# Side-chain edits in a nanobody directed at an XRE family transcriptional regulator

The target was an XRE family transcriptional regulator, with the sequence: MDSASELRERVKTMRRSAMAAALRNINLHVFKSKASAKQLSEYVADRLEVEPIEVRLWLIGEGVPESHVAGLLAVLNENSVWARHQLLPSERLAKAYEEDLYA

The starting nanobody, numbered sequentially rather than by an antibody scheme, was: QVQLQESGGGLVQAGGSLRLSCAASRSLDDLLATNWYRQPPGMQRELVATIKINGDINYADSVKGRFTISRDRARNTVYLQMNSLKPEDTGVYYCNALILDDRTLGLGAYWGQGTQVTVSS

Predicted starting complex, target first:
Amino acid sequence: MDSASELRERVKTMRRSAMAAALRNINLHVFKSKASAKQLSEYVADRLEVEPIEVRLWLIGEGVPESHVAGLLAVLNENSVWARHQLLPSERLAKAYEEDLYA
Amino acid sequence: QVQLQESGGGLVQAGGSLRLSCAASRSLDDLLATNWYRQPPGMQRELVATIKINGDINYADSVKGRFTISRDRARNTVYLQMNSLKPEDTGVYYCNALILDDRTLGLGAYWGQGTQVTVSS
Repeated sequence: MDSASELRERVKTMRRSAMAAALRNINLHVFKSKASAKQLSEYVADRLEVEPIEVRLWLIGEGVPESHVAGLLAVLNENSVWARHQLLPSERLAKAYEEDLYA
Repeated sequence: QVQLQESGGGLVQAGGSLRLSCAASRSLDDLLATNWYRQPPGMQRELVATIKINGDINYADSVKGRFTISRDRARNTVYLQMNSLKPEDTGVYYCNALILDDRTLGLGAYWGQGTQVTVSS
């Protein structure tokens, strides 16, 4: 088992899941859970000054890019309390979350 | 939800060419990515090529320079042009599409039924 490669893939999965959770949070607080994926990507894209397609592609890539994490946090924190590590978990944090739950 | 139909497979001599087609039942603009996979006899399915909605393309190292993925938005069809075919390219080729679910914001993967490619020496 190549544990370094496996951990890197887990981190990417966690970051994709965090991006989806961020969009669900925005949907809840801004749109009362009524927005489509298209509307959510357009809203976030407008706020972050990126194309809506790029926001959707973050969900199949590695989550929010580091260059946009501060902007996304600002959007989320209008109605919630989010920290950087919830969007961009580190390899160490990813390992701790999975292993410590089963100790 | 999407239906995918692959076509264009067959028997071809080594060094030959084939073009595979993947017809989608909805606009390609709804597909975040379209992938070609292949499953060689007795082996696991492996990724061959990807085209993302923004036009970004990636290939497996084993096919770079020989295979080309492309799309025709008017026909809702993604293609795989396979040149300089080798016996090692033999397998069932599958089209796969990734779509974002509006309710869950989860990623759904949809598969075609596959098309056989056989490369004889």

All structures and outcomes described here were predicted by computation, and none was measured in an experiment.

## 1. Leu32Ile + Leu105Tyr

With Leu32Ile + Leu105Tyr, recognition of the target was predicted to deteriorate relative to the starting design, which remained the current lead. Binder Leu32, in CDR1, had rested against target Arg56 and Ile60, while Leu105, in CDR3, lay among target Leu23, Arg24, Ala37 and Leu40. The variant could not be placed reliably on the target. Either the altered branching at 32 or the bulky ring at 105 may have fitted poorly.

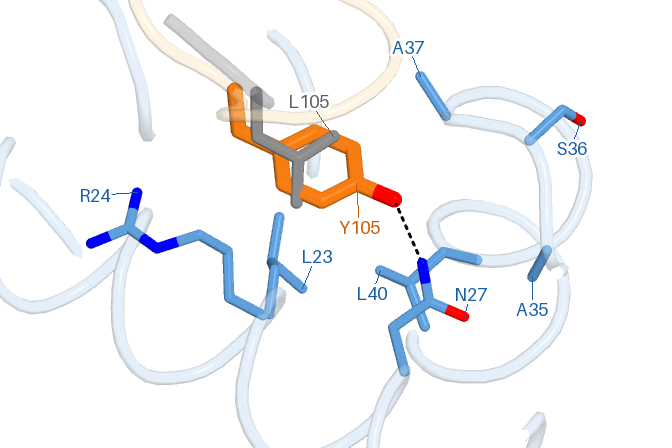
Leu105Tyr is shown near target Leu23, Arg24, Ala37 and Leu40, with the old side chain in gray, the new in orange and target residues in blue. In every panel, a dashed line is a polar contact in that particular model; the text goes by what most predictions agree on, which may be fewer bonds.

## 2. Leu105Ile

Following Leu105Ile, the binder was expected to hold the target more tightly, and this variant became the current lead. Isoleucine kept the contacts with target Leu23, Arg24, Ala37 and Leu40 and added a backbone hydrogen bond to Arg24. Branching closer to the main chain may have positioned the loop for that bond while still suiting this largely hydrophobic patch.

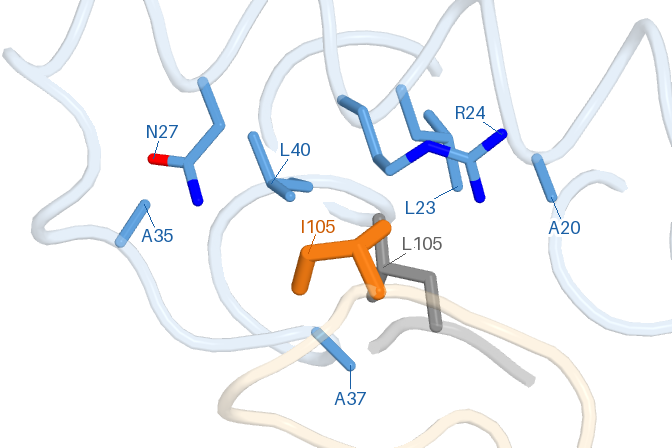
Leu105Ile is shown with target Leu23, Arg24, Ala37 and Leu40.

## 3. Lys52Asn + Thr104Asp

The binder with Lys52Asn + Thr104Asp was predicted to underperform the current lead by a wide margin. Binder Lys52, in CDR2, had lain against target Leu57 and Ile60, whereas Thr104, in CDR3, only grazed target Arg24. No dependable binding arrangement emerged. Asparagine lacks the long hydrocarbon stem with which lysine can cover nonpolar residues, a plausible cost, although the aspartate may also have contributed.

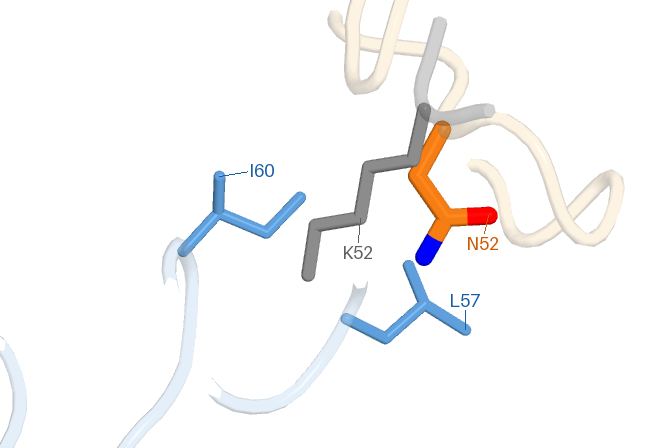
Lys52Asn is shown beside target Leu57 and Ile60.

## 4. Leu32Ala

One would have expected the Leu32Ala variant to bind more weakly than the current lead. Alanine still met target Ile60 but lost leucine's contact with Arg56. A methyl group was probably too short to span these residues of the target helix.

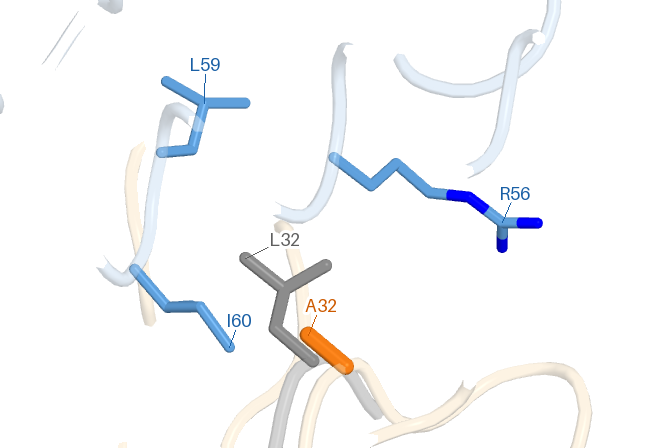
Leu32Ala is shown with target Arg56, Leu59 and Ile60.

## 5. Lys52Leu + Asn54His

Lys52Leu + Asn54His caused predicted recognition to deteriorate sharply. Leucine at binder position 52 lost target Leu57 and only brushed Ile60. Histidine at 54, also in CDR2, kept Leu57 but lost asparagine's contact with target Ile53. Added hydrophobicity at 52 apparently did not replace lysine's reach, though the effects of the two edits could not be separated.

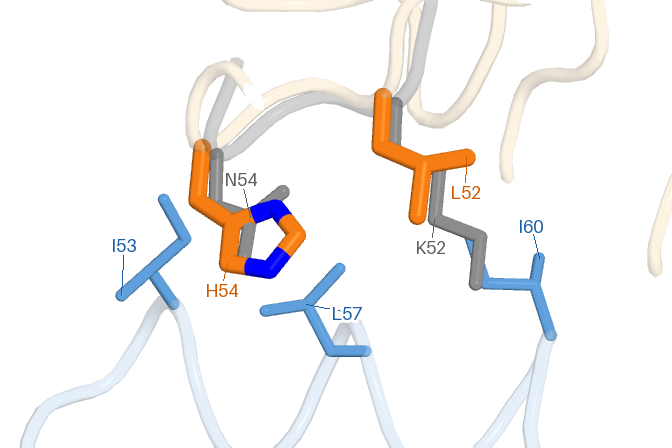
Lys52Leu and Asn54His are shown with target Ile53, Leu57 and Ile60.

## 6. Ile53Val + Ala109Ser

After Ile53Val + Ala109Ser, the binder was predicted to bind more tightly, and both edits were carried forward. Valine at binder position 53, in CDR2, retained the contacts with target Ile53 and Leu57, so a smaller branched side chain sufficed there. Position 109, in CDR3, had no persistent contact as either alanine or serine. The contacts did not explain the gain, and neither edit could be credited alone.

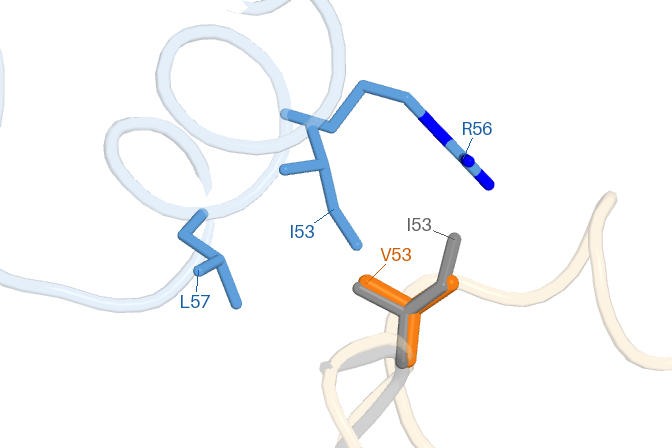
Binder Ile53Val is shown with target Ile53, Arg56 and Leu57.

## 7. Leu32Phe + Leu98Ala

The binder carrying Leu32Phe + Leu98Ala fell far short of the current lead in predicted binding. Binder Leu32 and Leu98, the latter in CDR3, had both pressed against target Ile60, with Leu32 also reaching Arg56. The modelled complex became unreliable. A rigid ring might have crowded the helix while truncation at 98 left a gap, and either could have disturbed the fit around Ile60.

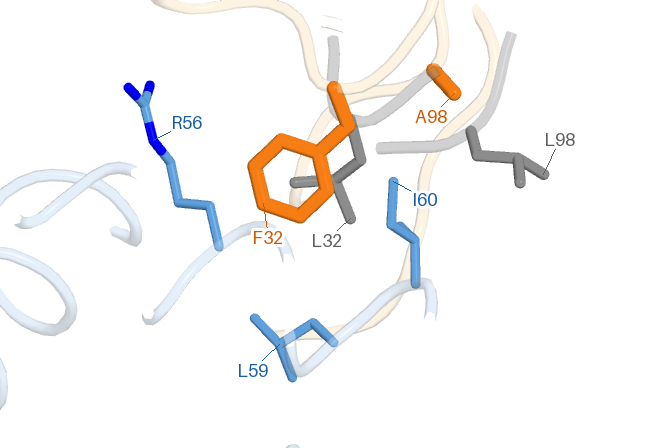
Leu32Phe and Leu98Ala are shown with target Arg56, Leu59 and Ile60.

## 8. Asp29Tyr + Asp102Tyr

Compared with the current lead, the Asp29Tyr + Asp102Tyr variant was expected to bind much more weakly. Binder Asp29, in CDR1, had made a backbone hydrogen bond to target Arg56. Asp102, in CDR3, had touched the target loop residue Ser36 and hydrogen-bonded to the backbone of Ala37. The variant yielded no trustworthy placement. A compact carboxylate suits backbone amides exposed near the start of a helix, and tyrosine at 102 probably could not take that role, although the edit at 29 may have shared the blame.

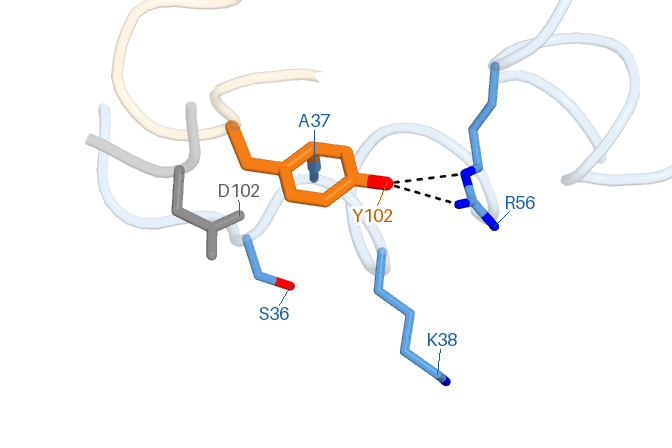
Asp102Tyr is shown with target Ser36, Ala37, Lys38 and Arg56.

## 9. Asp30Glu + Ala33Lys

With Asp30Glu + Ala33Lys, both in CDR1, recognition was predicted to decline. Binder Asp30 had formed a backbone hydrogen bond to target Arg56, which glutamate merely skimmed. Lysine at 33 remained, like alanine, at the fringe of target Ile60, and binder Lys52 lost its contact with target Leu57. The longer side chains may have displaced neighbouring parts of the binder without adding anything useful.

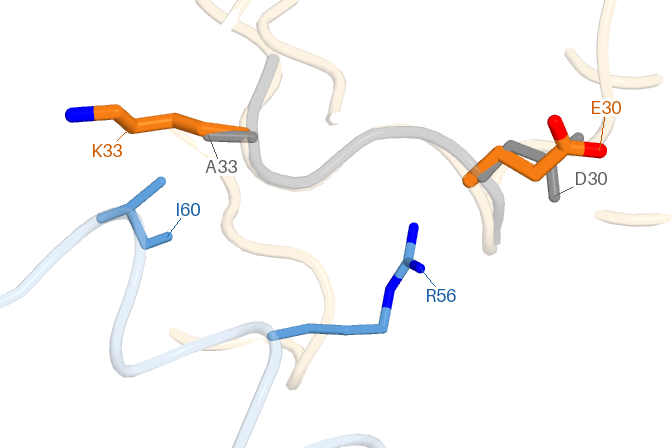
Asp30Glu and Ala33Lys are shown with target Arg56 and Ile60.

## 10. Thr104Ile

Following Thr104Ile, the binder was predicted to hold the target less tightly. Both side chains made only glancing contact with target Arg24. Elsewhere, binder Leu107 gained contact with target Ile60, while binder Asn54 lost target Ile53. These shifts offered no clear explanation, although a hydrophobic group with little to bury against would have had little to contribute.

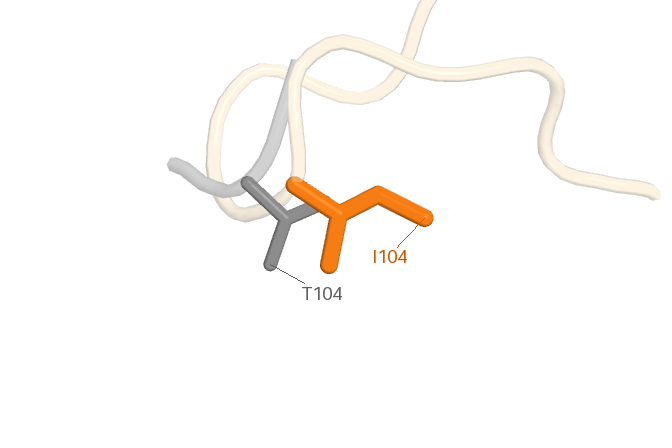
Thr104Ile is shown with no target residue close enough to be drawn.

## 11. Gly106Glu + Leu107Val

The binder with Gly106Glu + Leu107Val, both in CDR3, was predicted to outbind the current lead and replaced it. Glutamate, like glycine, only grazed target Arg24, so there was no evidence of a salt bridge. Valine at 107 lay against target Ile60, whereas leucine had contacted Leu59.

The changes extended beyond the edited positions. Binder Leu100 gained contact with target Arg56, and Asp102 added a hydrogen bond between its own backbone and that of target Ala37, along with a bond to the backbone of Lys38. Meanwhile, binder Asp29 lost its bond to Arg56, Lys52 left target Ile60, and Asn54 left target Ile53. Better seating of CDR3 may have outweighed these losses, but neither edit was tested alone.

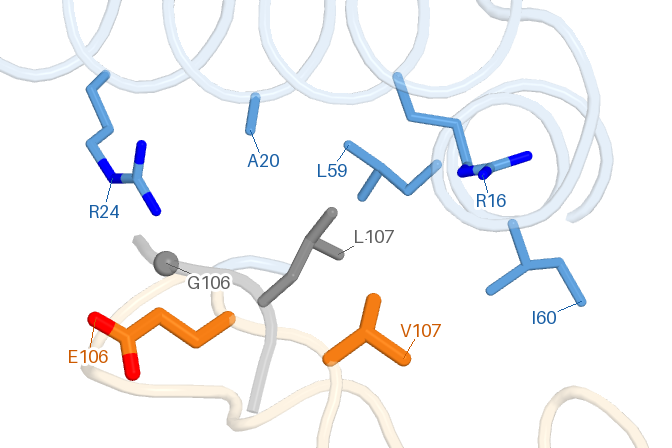
Gly106Glu and Leu107Val are shown with target Arg24, Leu59 and Ile60.

## 12. Ala33Ser

One would have expected the Ala33Ser variant to bind about as tightly as the current lead, which was retained. Serine, like alanine, made marginal contact with target Ile60. This peripheral position seemed to have room for a small hydroxyl group without benefiting from it.

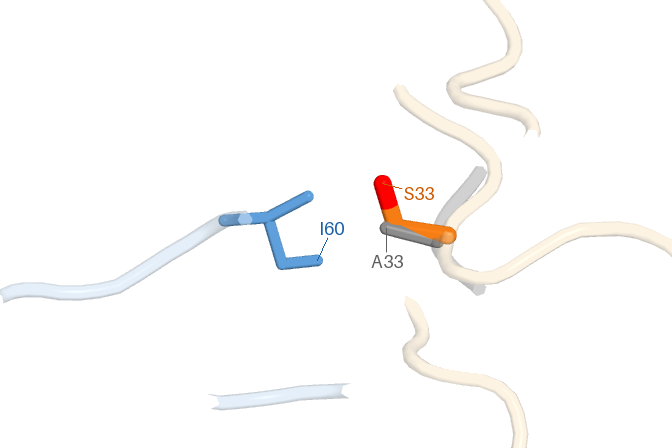
Ala33Ser is shown beside target Ile60.

## 13. Ala33Phe + Asn54Leu

With Ala33Phe + Asn54Leu, predicted recognition deteriorated greatly. Phenylalanine made fuller contact with target Ile60, and leucine at 54 lay against target Ile53 and Leu57. However, binder Asn54, besides touching Leu57, had been hydrogen-bonded to target Glu54 in the current lead, a bond that leucine's side chain cannot form. Binder Lys52 also lost target Leu57, and Leu98 lost Ile60. The new hydrophobic contacts thus appeared to come at the expense of more useful ones.

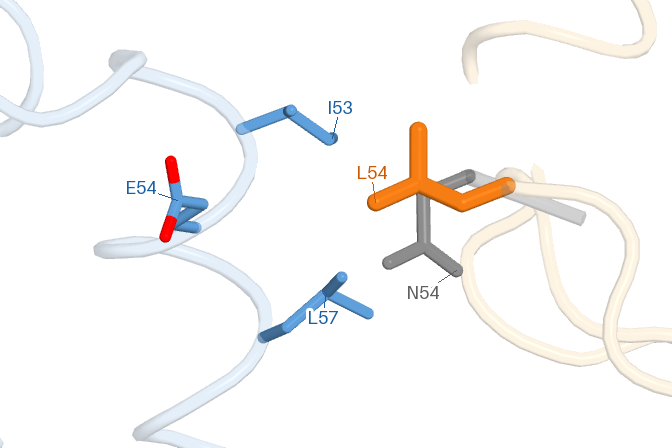
Binder Asn54Leu is shown with target Ile53, Glu54 and Leu57.

## 14. Leu32Pro

After Leu32Pro, the binder was expected to bind far less tightly. In the current lead, Leu32 spanned target Arg56, Leu57 and Ile60, but proline kept only Ile60. Like alanine, it lacked leucine's reach, and its constrained backbone may additionally have distorted CDR1.

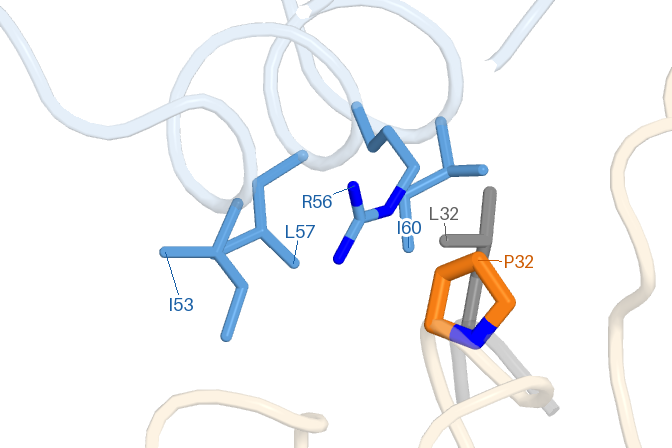
Leu32Pro is shown with target Ile53, Arg56, Leu57 and Ile60.

## 15. Leu98Ile + Ile105Arg

The binder with Leu98Ile + Ile105Arg underperformed the current lead in the prediction. Position 98 kept its contact with target Ile60. Arginine at 105 gave up target Leu23, Arg24 and Leu40, including the backbone hydrogen bond to Arg24, and instead touched Ala37 and bonded to the backbone of Ala35. Binder Asp102 exchanged its packing against target Ser36 for a hydrogen bond. Vacating the hydrophobic patch was the likelier cause of the decline, although Leu98Ile was not isolated.

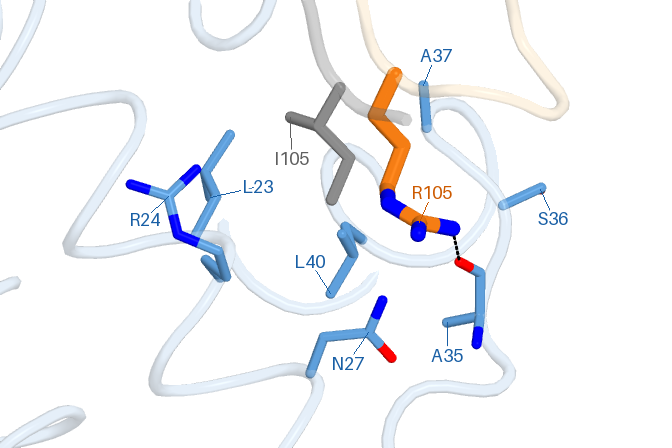
Ile105Arg is shown with target Leu23, Arg24, Ala35, Ala37 and Leu40.

## 16. Leu32Trp

The Leu32Trp variant was expected to bind much more weakly than the current lead. Where leucine had fitted against target Arg56, Leu57 and Ile60, tryptophan left the binder without a well-defined position. Its indole ring was probably too large. Together with the alanine and proline results, this suggested a site closely matched to leucine's size and shape.

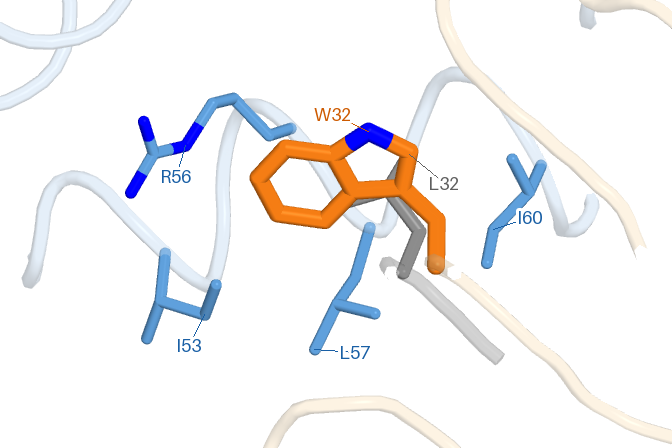
Leu32Trp is shown with target Ile53, Arg56, Leu57 and Ile60.

## 17. Glu106Gln

With Glu106Gln, predicted recognition continued essentially unaltered, and the current lead was kept. Both residues made only slight contact with target Arg24. The negative charge at binder position 106 therefore seemed dispensable, despite the nearby arginine.

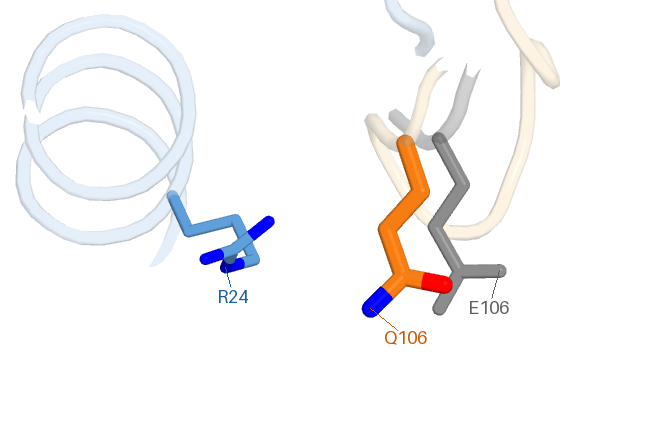
Glu106Gln is shown beside target Arg24.

## The final design and the preferences of the target

The best design was variant 11, which carried Ile53Val + Leu105Ile + Gly106Glu + Leu107Val + Ala109Ser. It was predicted to bind far better than the starting nanobody, through a confidently modelled interface.

Its sequence was: QVQLQESGGGLVQAGGSLRLSCAASRSLDDLLATNWYRQPPGMQRELVATIKVNGDINYADSVKGRFTISRDRARNTVYLQMNSLKPEDTGVYYCNALILDDRTIEVGSYWGQGTQVTVSS

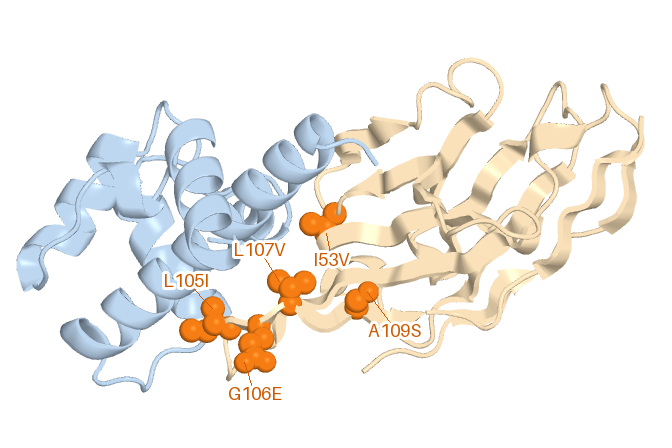
The final complex is shown with the target in pale blue, the binder in pale orange and the side chains that differ from the start as orange spheres.

The predictions favored medium-sized aliphatic side chains against the target helix running from Ile53 to Ile60. Binder Leu32 was the clearest requirement, with Leu98 and Val107 joining it around target Ile60, Val53 meeting target Ile53, and Leu100 bridging target Ala37, Arg56 and Leu59. At the patch formed by target Leu23, Arg24 and Leu40, isoleucine was the preferred residue at binder position 105.

The favored design also retained polar residues with specific roles, although these were only ever replaced alongside other edits. Binder Asp102 engaged the backbone of target Ala37 and Lys38, Asn54 bonded to target Glu54, and Lys52 laid its long side chain against target Leu57. At the margins, alanine or serine served at 33, and glutamate or glutamine at 106.

The predictions argued against shortening Leu32 or replacing it with proline or an aromatic residue, and against isoleucine at 104. Less certainly, since the evidence came from paired edits, they disfavored bulky residues at 33, tyrosine or arginine at 105, and giving up the hydrogen-bonding side chains of Asn54 and Asp102.